# Side-chain edits in a minibinder against a 4VR domain protein

A binder for this site on the 4-vinyl reductase 4VR domain-containing protein faces mixed chemistry. Nonpolar helical surface lies beside proline-bearing loops and charged side chains of both signs, so the gain from covering any patch must be weighed against the cost of displacing its water.

Target sequence: MAVFKAINPNVEVNGRTVLSLVNGLGAFQDNGIRYLEMYGIKDVKSDGWYPQQSWLDAFKYISERIGTGTVFMIGKSIPESSRFPPEINNIFKALGALDVAYHINHRLHGRVMFDPSTGKMEEGIGHYRYKRVDEKRIELTCDNPYPCDFDKGIITQMANKFKPGGSFIIMEHDKAHGCRNHGAETCTYTITW

Starting 94-residue minibinder: RRRLRKRLTPSDREMVEAIGRRYGRASATGDDDDEDLAEQRFLAILALAAMMAHRSVEQLAEAAELFLETVEAEGGASDELRRSYRAFIRELRR

All structures and outcomes here reflect a computational prediction of the interface, and none comes from an experiment. Each round is compared with the reference, the best design up to that point.

## Round 1: p.Ala47Ile and p.Leu92His

Together, p.Ala47Ile and p.Leu92His are predicted to destabilize the complex greatly. In binder helix 2, Ile47 keeps alanine's contact with target Phe114 and adds Ile104 and Pro116, but binder Met15, Ile19 and Met51 lose contacts in that region, suggesting crowding. Binder residue 92 only grazes target Arg83 before and after. Neither edit is kept.

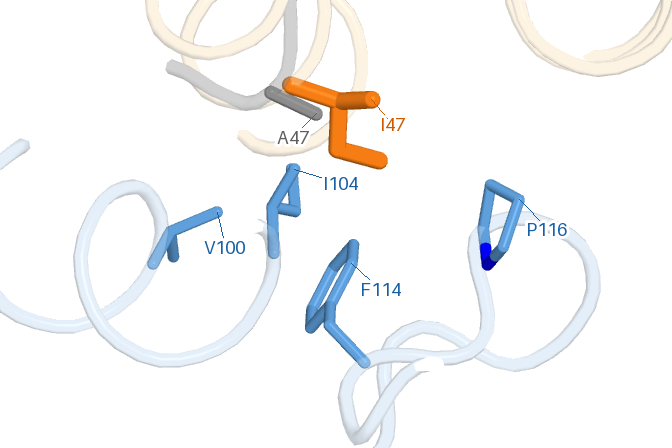
The p.Ala47Ile site, with the old side chain in gray, the new one in orange, and target Val100, Ile104, Phe114 and Pro116 in blue. Each close-up shows one of several predicted models, with close polar atoms joined by dashes; the description keeps to bonds found in a majority of the models.

## Round 2: p.Thr9His and p.Ile45Lys

With p.Thr9His and p.Ile45Lys, the design is predicted to bind far more weakly. Binder loop residue 9 adds a hydrogen bond to target Asp47, while Lys45 in helix 2 stays against target Glu87 but loses Ile88. Placing a charge on a partly nonpolar patch may be costly, although the edits are not separated. Both are dropped.

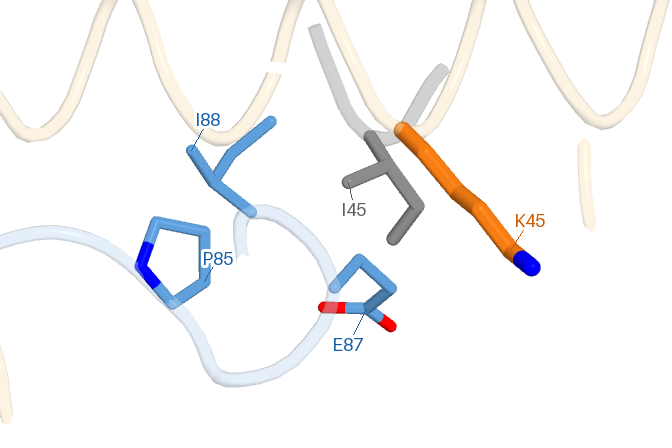
The p.Ile45Lys site with target Pro85, Glu87 and Ile88.

## Round 3: p.Arg22Leu

The edit p.Arg22Leu is predicted to boost binding strongly. In binder helix 1, arginine hydrogen-bonds to the backbone of target Ser117 and lies against Thr118, whereas leucine merely brushes this loop. Elsewhere, binder Asp12 gains a salt bridge to target Arg16, and binder Met15 and Leu43 reach target Ile104 and Gly119, respectively, though some other packing is lost. The benefit may come from how the whole binder settles. This variant becomes the reference.

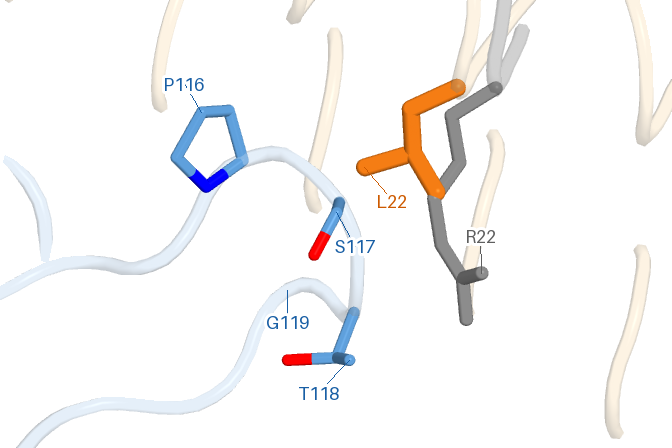
The p.Arg22Leu site beside target Pro116, Ser117, Thr118 and Gly119.

## Round 4: p.Tyr85Arg

In binder helix 4, p.Tyr85Arg is computed to be highly unfavorable. Tyrosine rests against target Pro86 and Glu87 and hydrogen-bonds to the glutamate. Arginine offers only a salt bridge to that glutamate, apparently a poor exchange for an aromatic ring against proline. Tyrosine stays.

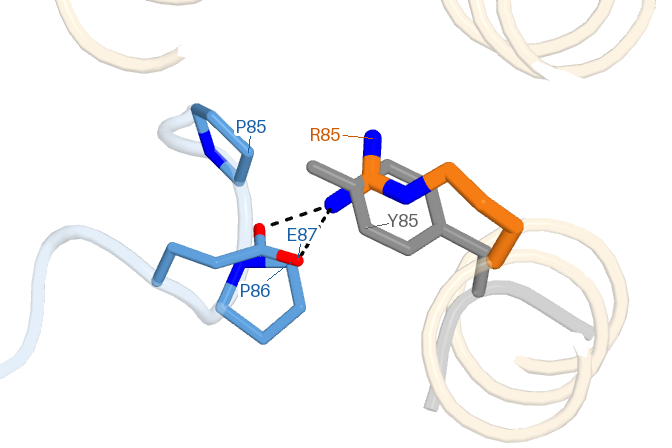
The p.Tyr85Arg site with target Pro85, Pro86 and Glu87.

## Round 5: p.Met15Phe and p.Leu22Met

Predicted binding is essentially unchanged by p.Met15Phe and p.Leu22Met. Binder Phe15 retains target Ile104, Val112 and Pro116 and adds Phe114, while binder Met22 settles against target Phe114, Pro116 and Gly119. This patch seems to accept other nonpolar side chains without rewarding the extra contact. The reference stands.

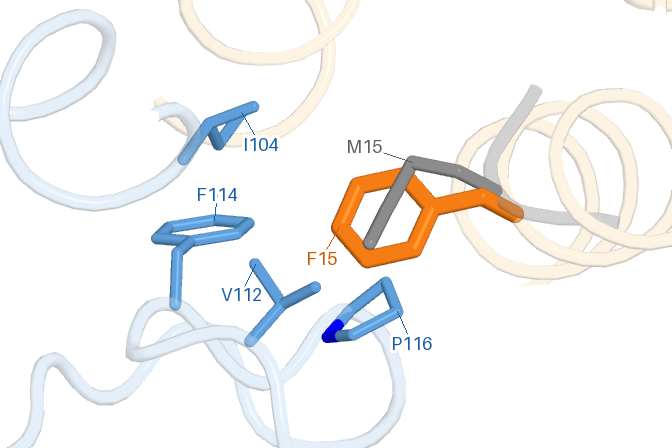
The p.Met15Phe site among target Ile104, Val112, Phe114 and Pro116.

## Round 6: p.Leu92Lys

On its own, p.Leu92Lys is predicted to diminish binding sharply. The leucine in binder helix 4 has only marginal contact with target Arg83, but lysine brings a positive charge close to that arginine. Repulsion is a plausible cause, and leucine is retained.

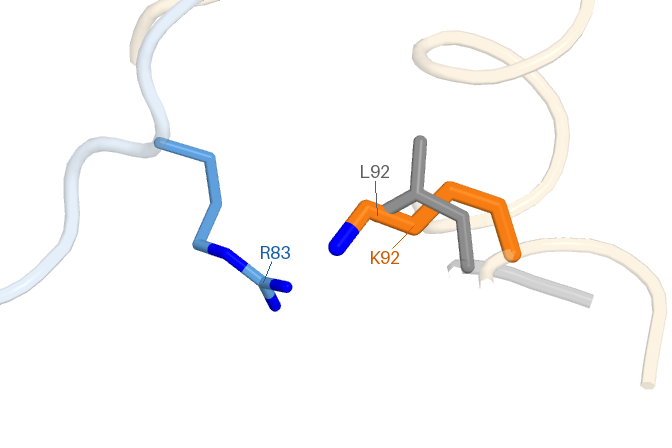
The p.Leu92Lys site near target Arg83.

## Round 7: p.Thr9Arg and p.Met15His

The variant carrying p.Thr9Arg and p.Met15His is predicted to bind much worse. Binder Arg9 gains a salt bridge with target Asp47, but binder His15 loses target Ile104 and Val112, keeping only Pro116. Lost nonpolar contact may outweigh the new ion pair, though either edit could contribute. Neither is carried forward.

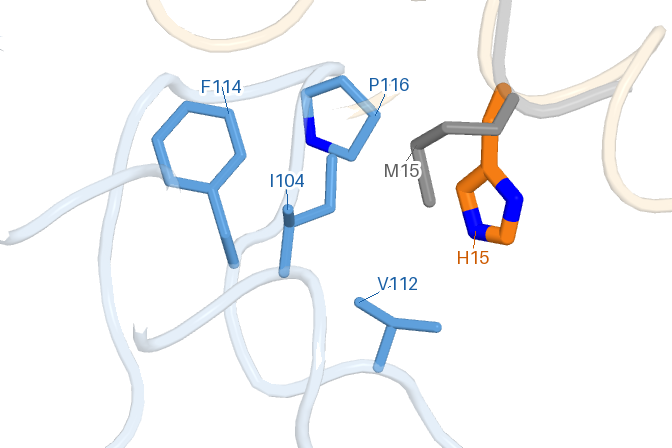
The p.Met15His site with target Ile104, Val112, Phe114 and Pro116.

## Round 8: p.Met51Trp and p.Met52Leu

The helix 2 pair p.Met51Trp and p.Met52Leu is computed to be unfavorable. Binder Trp51 keeps target Ile104 and adds Arg16, while binder Leu52 gives up target Pro85 and finds no lasting partner. Flexible methionines may follow this surface better than bulky or branched side chains do. Both methionines remain.

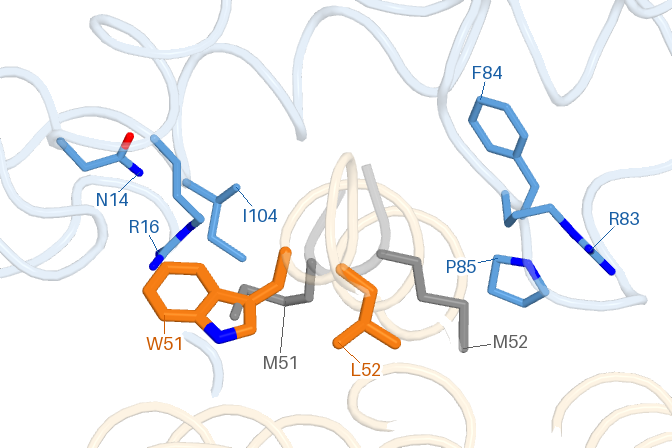
The p.Met51Trp and p.Met52Leu sites with target residues including Arg16, Pro85 and Ile104.

## Round 9: p.Leu48Trp

The edit p.Leu48Trp is predicted to destabilize the complex severely. Either side chain meets target Pro85, so the larger ring gains no partner, while binder Leu43 loses target Gly119 and binder His54 loses target Ser20. The added bulk may displace helix 2. The edit is discarded.

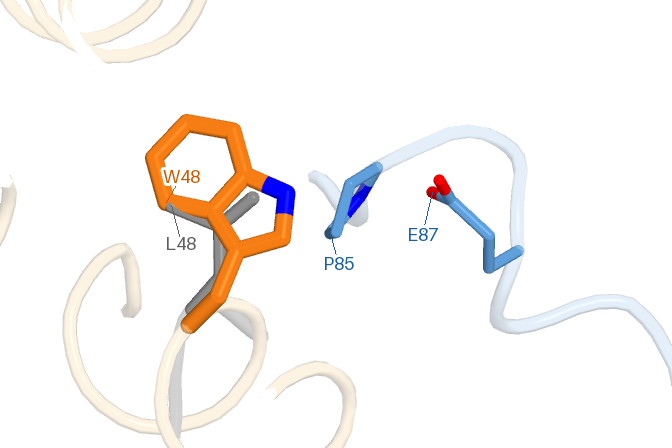
The p.Leu48Trp site beside target Pro85 and Glu87.

## Round 10: p.Leu22Arg and p.Ser84Glu

Combining p.Leu22Arg with p.Ser84Glu is predicted to diminish binding greatly. Binder Arg22 hydrogen-bonds to the backbone of target Ser117 and Thr118, and the contacts gained elsewhere in round 3 disappear. Binder Glu84 keeps target Pro86 but puts negative charge near target Glu87. Round 3 implicates the arginine, and repulsion may add to the penalty. Neither edit is kept.

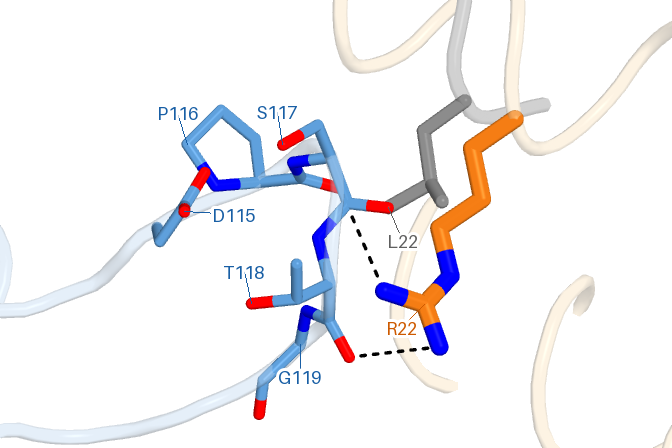
The p.Leu22Arg site along the target loop from Asp115 to Gly119.

## Round 11: p.Leu60Thr

With p.Leu60Thr, the design is predicted to bind more tightly. Leucine in binder helix 3 lies against target Arg83, which the smaller threonine only skims. Binder Phe88 gains target Phe84, while binder Ala49 loses target Ile88. A smaller, more polar neighbor may suit the arginine and its loop. This variant is the new reference.

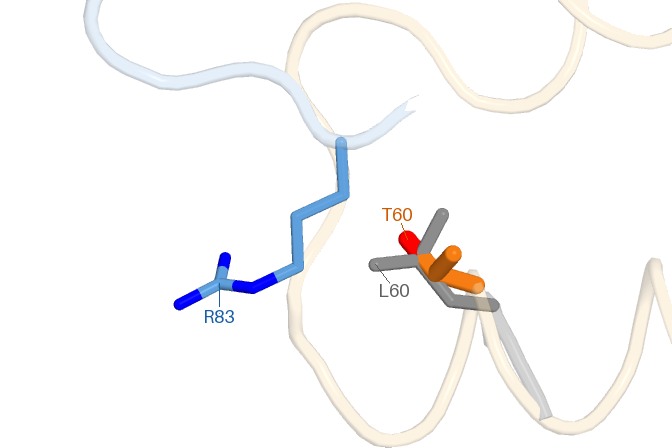
The p.Leu60Thr site with target Arg83.

## Round 12: p.Arg5Pro and p.Leu46Ala

The pair p.Arg5Pro and p.Leu46Ala is predicted to stabilize the complex. Binder Pro5 lightly touches target Ser46, where arginine has no persistent contact. Binder Ala46 preserves leucine's contacts with target Ala97 and Val100, and binder Phe42 now reaches target Gly96 and Ala97. Binder Thr60 also closes on target Arg83. Alanine may let the helices approach, but its share cannot be separated from proline's. Both edits enter the reference.

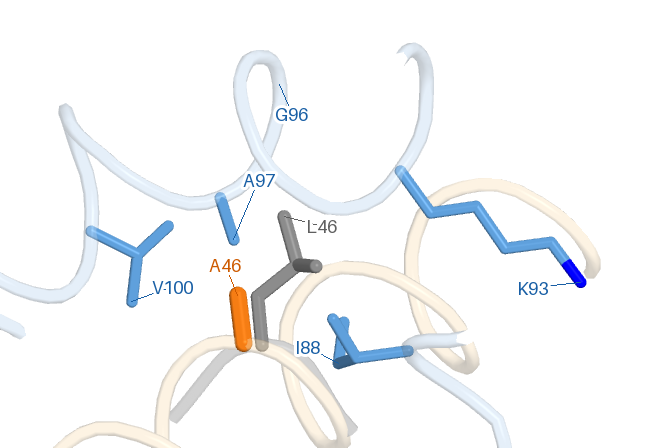
The p.Leu46Ala site with target residues including Gly96, Ala97 and Val100.

## Round 13: p.Phe42Leu and p.Leu81Val

The edits p.Phe42Leu and p.Leu81Val are computed to be about neutral. Binder Leu42 holds target Lys93 but loses Gly96 and Ala97, and binder residue 81 remains at the fringe of target Glu87. A new hydrogen bond from binder Tyr23 to that glutamate may offset the loss. The reference is unchanged.

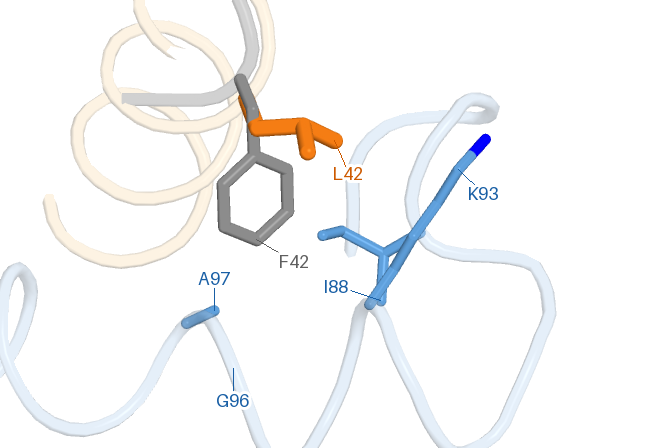
The p.Phe42Leu site with target Ile88, Lys93, Gly96 and Ala97.

## Round 14: p.Phe88Leu

After p.Phe88Leu, the design is predicted to bind about as well. The phenylalanine in binder helix 4 spans target Phe84, Pro85 and Pro86, whereas leucine scarcely reaches Pro86. Binder Ile45 and Met52 gain contacts on the same loop, which may compensate. Phenylalanine is kept.

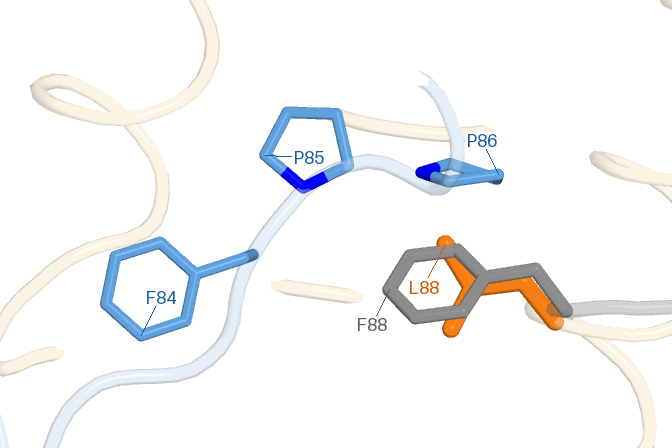
The p.Phe88Leu site beside target Phe84, Pro85 and Pro86.

## Round 15: p.Ala49Ile and p.Ala53Ser

Little change in binding is predicted for p.Ala49Ile with p.Ala53Ser. Binder Ile49 extends from target Pro85 to Phe84 and Ile88, and binder Ser53 trades a backbone hydrogen bond with target Arg16 for a hydrogen bond to Ser82. Binder Ala50 loses target Arg16 and Ala101, so gains and losses may cancel. Neither edit is adopted.

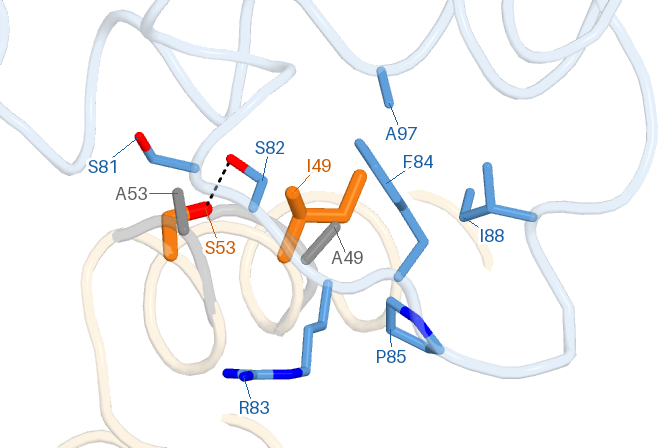
The p.Ala49Ile and p.Ala53Ser sites with target residues including Ser82, Phe84, Pro85 and Ile88.

## Round 16: p.Ala47Ile and p.Arg55Lys

A design with p.Ala47Ile and p.Arg55Lys is predicted to bind worse. Binder Ile47 adds target Val100 and Ile104 to Phe114, while binder Lys55, like arginine, leaves a positive charge near target Arg16. The backbone hydrogen bonds linking binder Ala50 and Ala53 to target Arg16 disappear. As in round 1, binder Met15 loses target Val112, hinting at crowding by isoleucine, although that edit is never tested alone. Both edits are set aside.

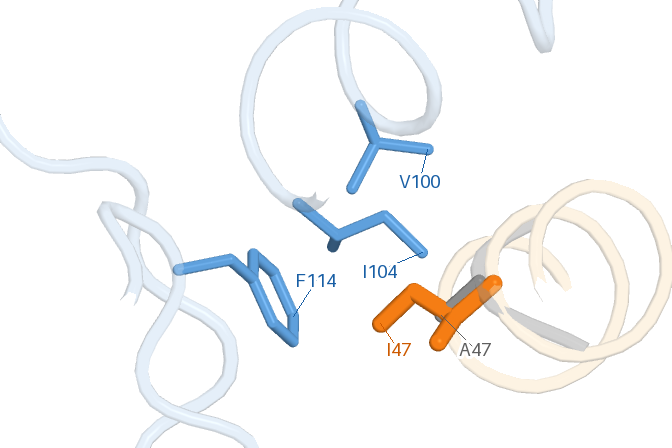
The p.Ala47Ile site with target Val100, Ile104 and Phe114.

## Round 17: p.His54Leu

The loop edit p.His54Leu leaves the predicted stability of the complex about the same. Histidine contacts target Ser20 and Ile78 and hydrogen-bonds to Ser81. Leucine instead nestles among target Arg16, Ile78 and Ser81, with a backbone hydrogen bond to Ser82. The two arrangements appear comparable, and histidine stays.

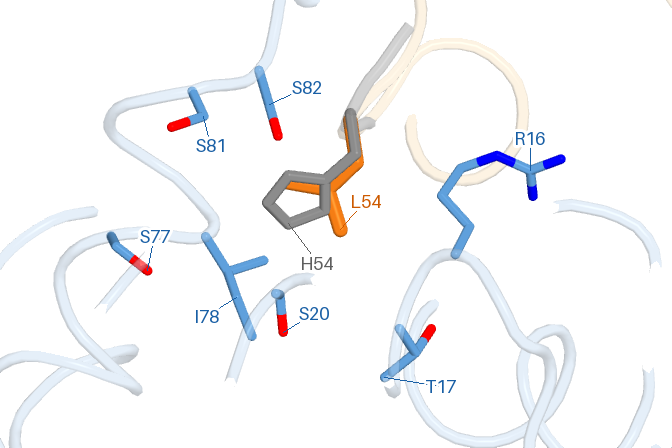
The p.His54Leu site with target residues including Arg16, Ser20, Ile78, Ser81 and Ser82.

## Round 18: p.Thr9Ser

The edit p.Thr9Ser is computed to make no appreciable difference. Removing the methyl group loosens this binder loop's contact with target Asp47, suggesting that the contact contributes little. Threonine is retained.

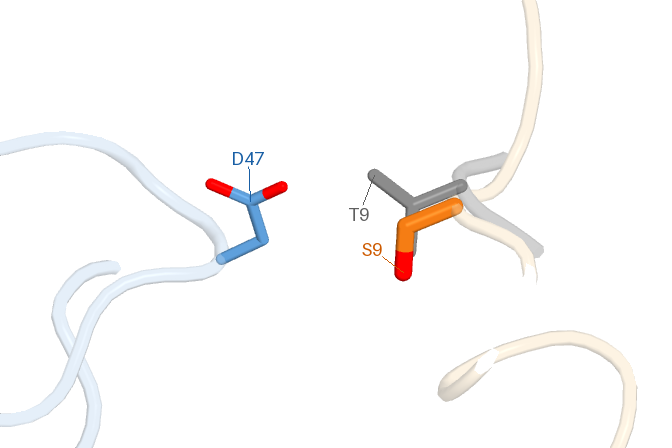
The p.Thr9Ser site near target Asp47.

## The design with p.Arg5Pro, p.Arg22Leu, p.Leu46Ala and p.Leu60Thr

The best design overall is the reference from round 12. It is predicted to bind far better than the start, and its interface is modelled with confidence.

Final sequence: RRRLPKRLTPSDREMVEAIGRLYGRASATGDDDDEDLAEQRFLAIAALAAMMAHRSVEQTAEAAELFLETVEAEGGASDELRRSYRAFIRELRR

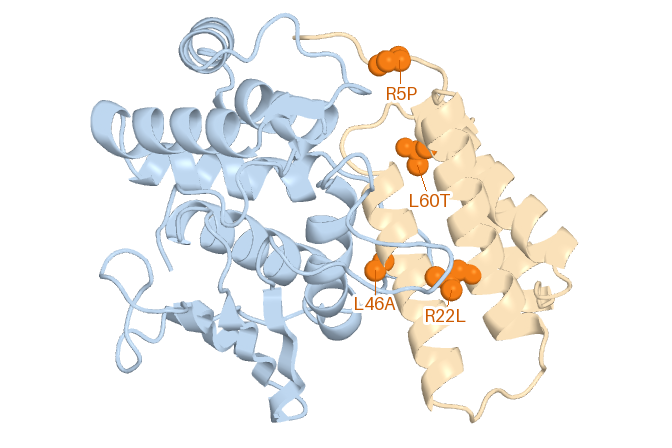
The whole final complex, with the target in pale blue, the binder in pale orange, and side chains that differ from the start as orange spheres.

## What the predictions favor at this site

Binder helix 2 carries the center of the modelled interface. The predictions favor small side chains along its face, with alanines at binder positions 46, 47 and 50 meeting target Ala97, Val100, Ala101 and Phe114. Around them, medium-sized nonpolar binder residues Ile45, Leu48, Met51 and Met52 cover target Pro85, Ile88 and Ile104. Much of this evidence comes from paired edits, so individual preferences are tentative.

On one flank, the predictions favor nonpolar side chains at binder positions 15 and 22, beside target Pro116. On the other, they favor binder Tyr85 against target Pro86 and Glu87, and threonine over leucine at binder position 60, beside target Arg83. Binder positions 9, 42, 49, 53, 54, 81 and 88 each tolerate an alternative.

The clearest features to avoid in the binder are arginine at 22 or 85, lysine at 92 and tryptophan at 48. Paired edits also caution against histidine at 15, lysine at 45, isoleucine at 47 and glutamate at 84. Overall, the predictions favor nonpolar contact that fits without crowding over added salt bridges that come at its expense.